The binder covers a stretch of beta-sheet and its adjoining loops on the target, a nuclear transport factor 2 family protein from Bacteroidota. This surface mixes hydrophobic and charged side chains, and the binder lays two helices against it. All structures and binding effects here are predicted by computation, not measured.

Target: MRYNILTQIFVGYLLIIATSCNSGERSIDKDRMHTEVVQAMDGMVMAWNDQKLEEALSYYWNSPDLVWINRTGVDKGYQPIFDAYLQDFQDRSKMGTYTYKLLHEEVLGSNAVFTTIEWKITMAEDTIGGVSSFIWKKIDGRWVITKEHAS

Starting binder: MSEEIRGILSRLESLLEFLKTLDDDEEEEARAFRLFLEQLGEAVSEDESMSPEDRAIFEDIYRQAMEILDAR

Backbone model:
């Protein structure tokens, strides 16, 4: 029993990741990129859980070209998002505890990775959660989120 | 629809939304997305066990994604 269409789709997904290492791009090291992106994501979550809001937000691309897609539309630019988070969490103790599970990862080339996570934030009287997808890019030697889709 | 299919289709919806935001300088990403979609479409077209409903949802997302990629 190991393979149905869902398993074959996931295997095809993983096979695409394994075979996207082009011969002309010898430096596409999917294992290294995976490790680095997971380390960045863990760093962002640790900063959030240490109530270091500005540090957590530094894992987003500090650019007017940052894209955030949600149910209400598309927000652009780092600064409006940064300002909204600073306003919402003036009391840092209200940030809660962030945990996540990596659901999917796809290498998009030499410096871009698509990830999907299931996340949860546990607060004193409530727990919220959702699914978010990200496009991570390596910019100036750092992995940052350049696009997010929150469903 | 099974939970596995729902998870796959949800991730494909996120991919579609990202495709709508691709810039002109994101051609490497666009090529990777196209290759992924083409291989997935071939696998789905060969699968005789997928329900007609799930296949229709997949094909709709696939069509929209390919239209965006083809318009570049």
């Amino acid at each position: 029993m190991r393979y149905n269409i869902l398993t074959q789709i996931f295997v095809g997904y993983l096979l695409i990741i394994a075979t996207s290492c082009n011969s002309g791009e010898r430096s596409i090291d999917k294992d290294r990129m995976h490790t680095e992106v997971v380390q960045a994501m863990d760093g962002m979550v640790m900063a959030w859980n240490d109530q270091k809001l500005e540090e957590a937000l530094s894992y987003y691309w500090n650019s007017p070209d940052l894209v955030w897609i949600n149910r209400t539309g598309v927000d652009k630019g780092y600064q409006p998002i940064f300002d909204a988070y600073l306003q919402d969490f003036q009391d840092r103790s209200k940030m809660g505890t962030y945990t996540y599970k990596l659901l999917h990862e796809e290498v998009l080339g030499s410096n871009a990775v698509f990830t999907t996570i299931e996340w949860k934030i546990t607060m004193a009287e409530d727990t919220i959660g959702g699914v978010s997808s990200f496009i991570w890019k390596k910019i100036d030697g750092r992995w940052v989120i350049t696009k997010e889709h929150a469903s | 629809m099974s939970e596995e299919i729902r998870g796959i289709l949800s991730r494909l919806e996120s991919l579609l939304e990202f495709l709508k935001t691709l810039d002109d300088d994101e051609e490497e990403e666009a090529r990777a997305f196209r290759l992924f979609l083409e291989q997935l479409g071939e696998a789905v077209s060969e699968d005789e066990s997928m329900s007609p409903e799930d296949r229709a949802i997949f094909e709709d997302i696939y069509r929209q994604a390919m239209e965006i990629l083809d318009a570049r």

Each variant alters the working design, the best binder so far, which is initially the starting sequence.

What do F18R and M50F do? In the binder's first helix, Phe18 nestles among target residues including Ile69, Phe114, Ile135 and His149; loop residue Met50 grazes target Ile5.

Result: A large predicted loss, with no reliable pose. Arginine probably puts a charge into a largely hydrophobic site.

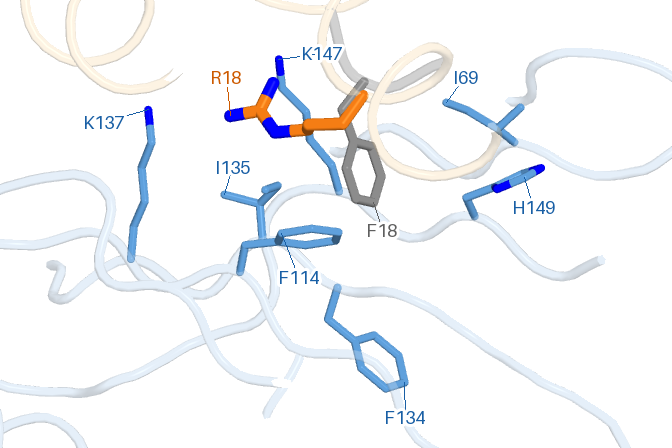
F18R overlaid on the earlier pose near target Phe114 and Ile135, with the old side chain gray, the new orange and target residues blue. Only one of the repeated predictions is pictured each time, with dashes for its possible hydrogen bonds; the discussion ignores those that don't recur across predictions.

How do E17D and L22Q fare? Binder Glu17 rests against target Ile69 and His149, while Leu22 skims target Lys147.

Result: The variant underperforms in silico, and its placement is uncertain. The shorter aspartate may not reach its neighbors.

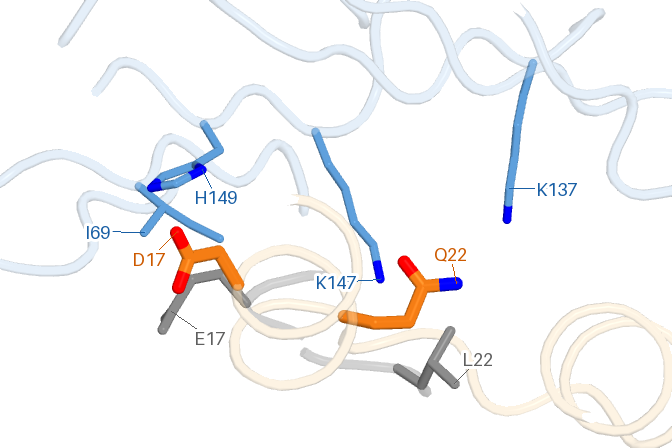
E17D and L22Q on the earlier pose, near target Ile69, Lys147 and His149.

What about E4Q with D23P? Binder Glu4 touches target Leu6; Asp23, in a loop, has no lasting partner.

Result: The pair is predicted to diminish binding sharply, leaving no dependable pose. Contacts do not explain this, though proline could constrain the loop.

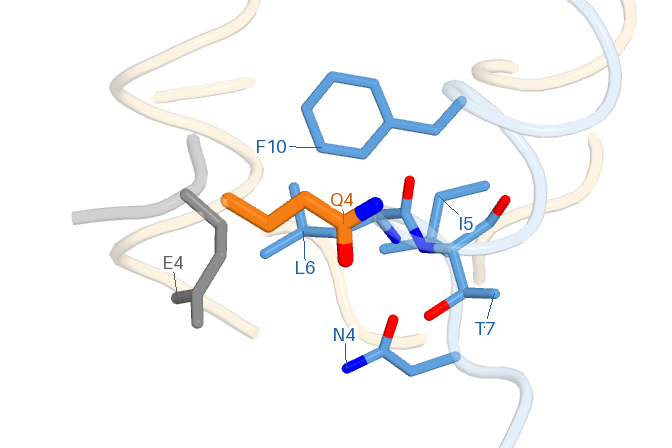
E4Q on the earlier pose, near target Leu6 and Phe10.

What follows from T21H and E28F? Binder Thr21 touches target Val67 and hydrogen-bonds to Lys147. In the second helix, Glu28 contacts target Gly109 and bonds to the Ser110 backbone.

Result: Predicted binding is about unchanged, and the working design stays. The pose shifts, with His21 against target Val67, Ile69 and Val74, and Phe28 against Gly109. New packing may offset the lost hydrogen bonds.

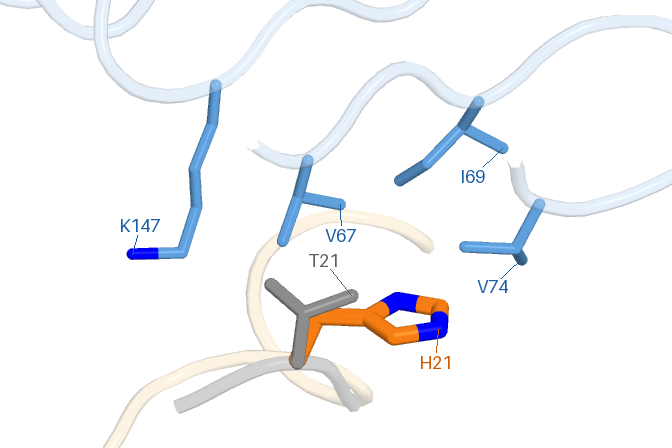
T21H with target Val67, Ile69, Val74 and Lys147.

How does the binder respond to E17I and F18S? Both original residues lean on target Ile69 and His149, and Phe18 also reaches Phe114 and Ile135.

Result: The change is computed to be very unfavorable, and no clear pose emerges. Serine probably leaves the phenylalanine's site underfilled.

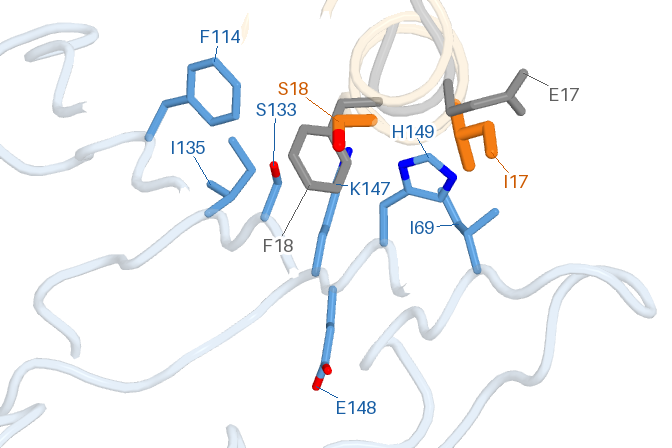
F18S and E17I on the earlier pose, near target Ile69, Phe114 and His149.

And F18Y with A32W? Binder Phe18 fills its hydrophobic site, and Ala32 sits against target Leu108.

Result: This is expected to reduce affinity greatly, and the binder cannot be placed reliably. Either tyrosine's hydroxyl or tryptophan's bulk could crowd the interface.

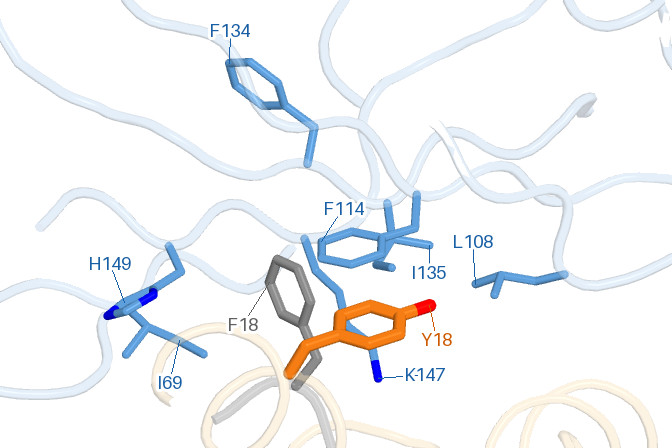
F18Y on the earlier pose, near target Phe114, Ile135 and Lys147.

What happens with R11Y and A32G? Binder Arg11 lies against target Phe10, His104 and Thr116, and Ala32 against Leu108.

Result: A large predicted gain, and both substitutions enter the working design. Tyr11 keeps target His104 and Thr116, while Gly32 only brushes Leu108. Binder Ser14 and Leu15 now reach target Phe114, and Glu28 gains a bond to Ser110. A flat ring and a smaller residue may together seat the helices better.

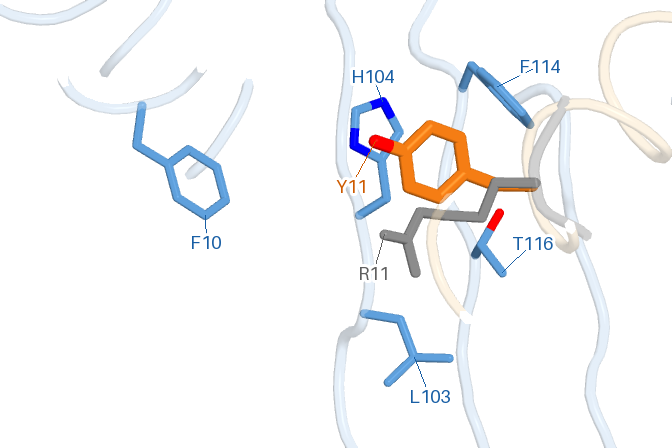
R11Y with target Phe10, His104 and Thr116.

What comes of I5L and E29S? Binder Ile5 now has no regular target contact; Glu29 touches target Ala112 and forms a salt bridge with Lys137.

Result: The variant underperforms badly in silico, without a trustworthy pose. Serine cannot make the salt bridge, a plausible cause.

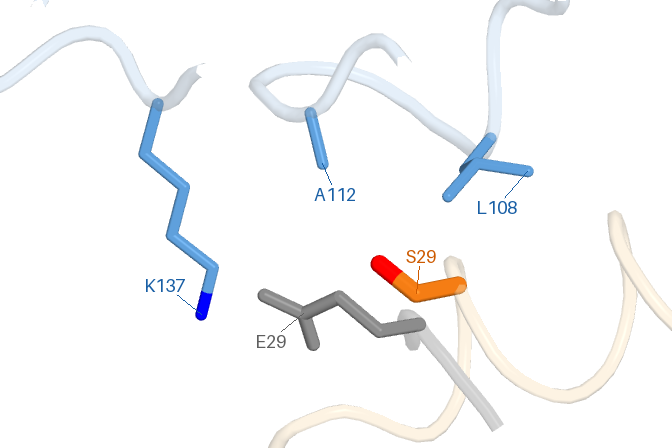
E29S with target Leu108, Ala112 and Lys137.

Where do F33L and Q39R lead? In the binder's second helix, Phe33 presses on target Leu108 and Phe114, while Gln39 has no consistent partner.

Result: They are predicted to boost binding greatly, and both are kept. Leu33 retains target Leu108, and Arg39 forms a salt bridge with Glu106. Binder Phe36 reaches target Phe114 and Tyr11 bonds to the Leu103 backbone, although Glu26 loses its bridge to target Lys137. Charge pairing and repacking may both contribute.

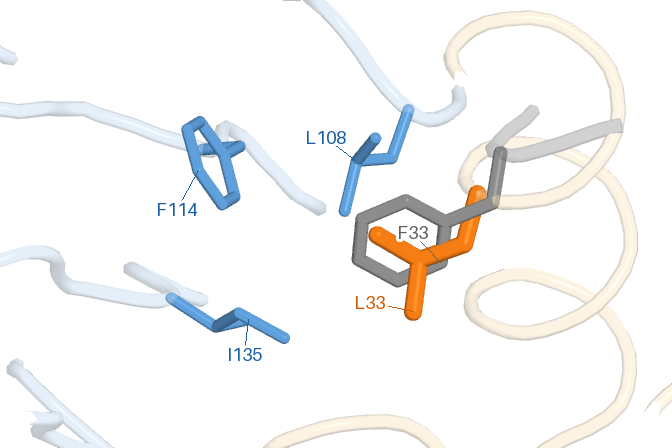
F33L with target Leu108, Phe114 and Ile135.

What is the effect of S14K and F18W? Binder Ser14 hydrogen-bonds to target Ser133 and His149, one helical turn from Phe18 and its hydrophobic site.

Result: A steep predicted loss, with no settled pose. Both replacements may be too large for this close-fitting region.

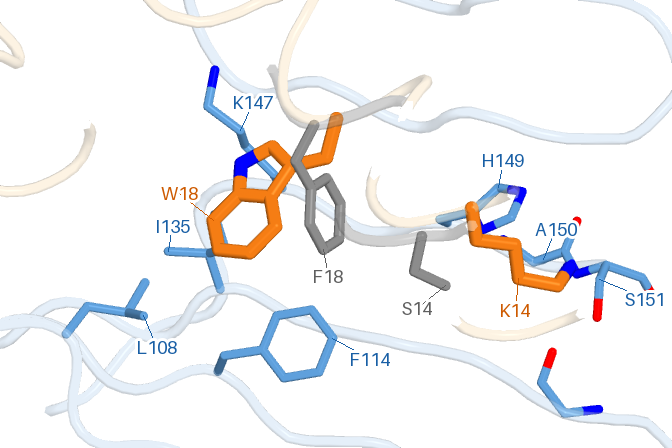
F18W and S14K on the earlier pose, near target Phe114, Ile135 and His149.

How do E28R and E29Q compare? Binder Glu28 hydrogen-bonds to the target's Ser110–Asn111 loop, and Glu29 pairs with target Lys137.

Result: They are computed to be strongly unfavorable. Arg28 merely skims the loop, and Gln29 moves against target Ile135. Losing the salt bridge may matter more, since position 28 tolerates phenylalanine alongside T21H.

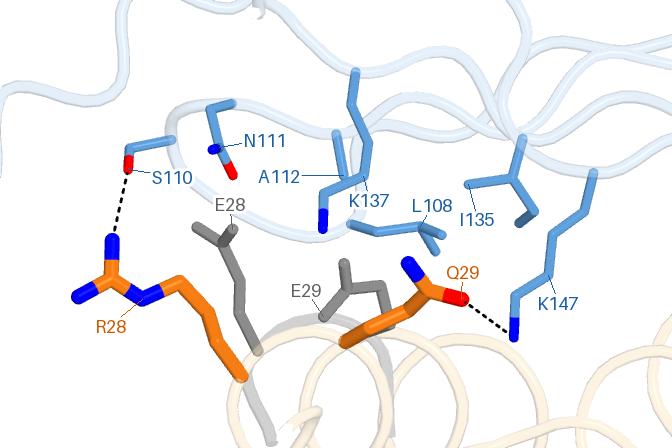
E28R and E29Q with target Ser110, Asn111, Ile135 and Lys137.

What if F18D accompanies E28F? Binder Phe18 lies against target Phe114 and Ile135, while Glu28 holds the Ser110 loop.

Result: Affinity is expected to be greatly reduced. The binder takes a different pose, with Asp18 off the target and Phe28 against target Leu108 and Gly109. Burying aspartate is probably too costly.

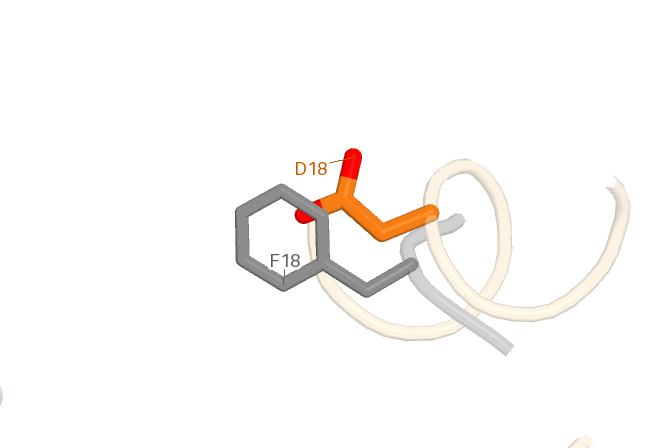
F18D with the old binder laid onto the new pose, and no target residue near enough to draw.

And F18H with E28K? These replace the same binder residues, the ring beside target Phe114 and the acid at the Ser110 loop.

Result: The variant underperforms by a wide margin in silico, with no credible pose. Histidine is aromatic but perhaps too polar here, and lysine cannot accept the loop's hydrogen bonds.

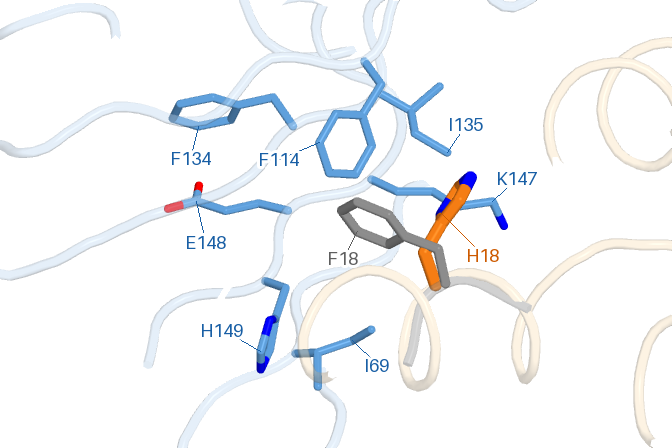
F18H on the earlier pose, near target Ile69, Phe114 and Ile135.

What do G7R and S10I bring? In the binder's first helix, Gly7 has no stable target contact, and Ser10 grazes target Val131.

Result: A predicted gain, and both join the working design. Ile10 lightly touches target Thr116 and Val131, while Arg7 sits near the like-charged Lys101, so their own contacts explain little. The benefit may be indirect: binder Arg6 gains a salt bridge with target Glu118, Tyr11 packs against Leu103, and replacing glycine could steady the helix.

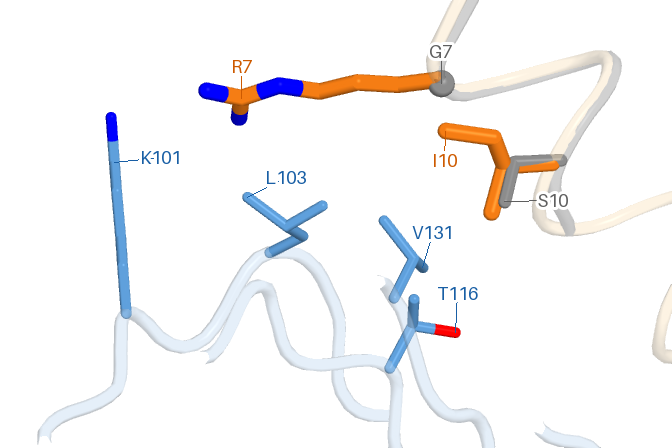
S10I and G7R with target Lys101, Thr116 and Val131.

How do Y11R and L15Q perform? Binder Tyr11 contacts target Leu103, His104 and Thr116, and Leu15 brushes Phe114.

Result: They are predicted to diminish binding. Gln15 meets target Phe114, and Arg11 keeps His104 and Thr116 but loses Leu103; binder Arg6 also loses its salt bridge. This suggests tyrosine suits position 11, though L15Q may share responsibility.

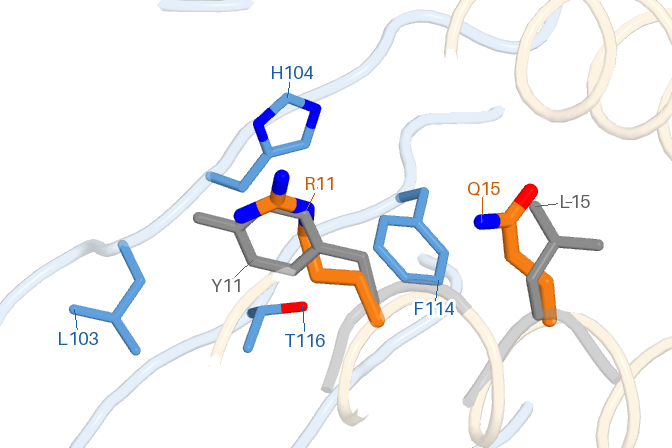
Y11R and L15Q with target Leu103, His104, Phe114 and Thr116.

What about F18D with L33A? Binder Phe18 covers the site around target Phe114, and Leu33 rests on target Leu108.

Result: A heavy predicted loss, with the pose unresolved. Both substitutions remove hydrophobic surface that probably holds the helices against the sheet.

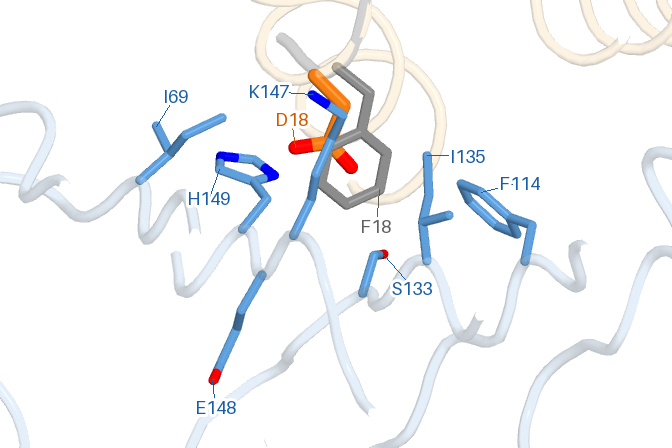
F18D on the earlier pose, near target Ile69, Phe114 and Ile135.

What results from F18L and G32S? Binder Phe18 spans target Ile69, Phe114, Phe134 and their neighbors, while Gly32 just reaches target Leu108.

Result: The pair is computed to be highly unfavorable. The pose shifts, Leu18 misses target Ile69 and Phe134, and Ser32 bonds to the Leu108 backbone. Binder Arg6 and Tyr11 lose target Glu118 and Leu103, respectively. Leucine may fill the site incompletely, or serine may nudge the binder aside.

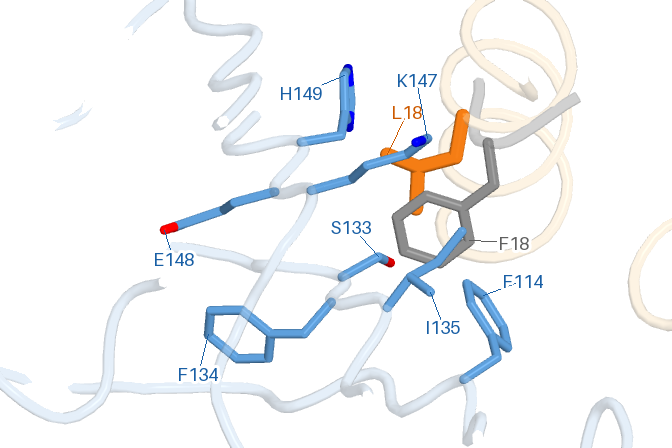
F18L with the old binder laid onto the new pose, near target Phe114, Phe134 and Ile135.

The best design carries G7R, S10I, R11Y, A32G, F33L and Q39R. It far outperforms the start in silico, and its interface is confidently predicted.

Final binder: MSEEIRRILIYLESLLEFLKTLDDDEEEEARGLRLFLERLGEAVSEDESMSPEDRAIFEDIYRQAMEILDAR

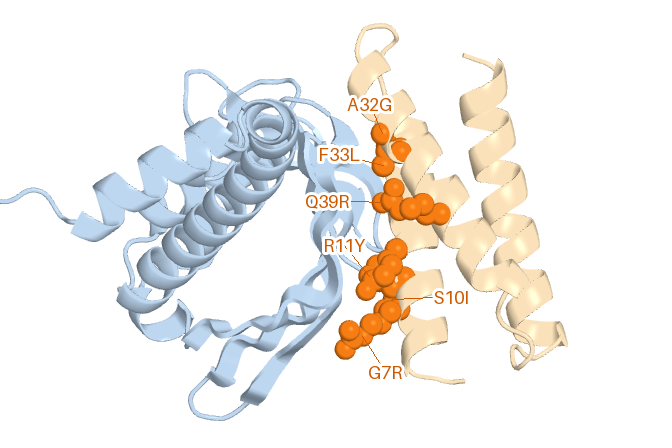
The final complex, with the target pale blue, the binder pale orange and the substituted side chains as orange spheres.

For this target, the predictions favor phenylalanine at binder position 18, among target Ile69, Phe114, Ile135 and His149. Every variant replacing it shows a large predicted loss, although each carries a second substitution. Nearby, they favor a small hydrogen-bonding residue at 14, glutamate at 17 and tyrosine at 11, which meets target Leu103 and His104. On the second helix, the preferred combination is glycine at 32 and leucine at 33 beside target Leu108, with Phe36 against target Phe114.

Around this core, the favored design pairs binder Arg6 with target Glu118, Arg39 with Glu106, Glu26 with Lys147 and Glu29 with Lys137, while binder Glu28 bonds to the target's Ser110 loop. The predictions argue against charge, polarity or altered size at 18, bulk at 14 or 32, positive charge at 28 and removal of the acid at 29. Because the substitutions come in pairs, each of these preferences remains an inference.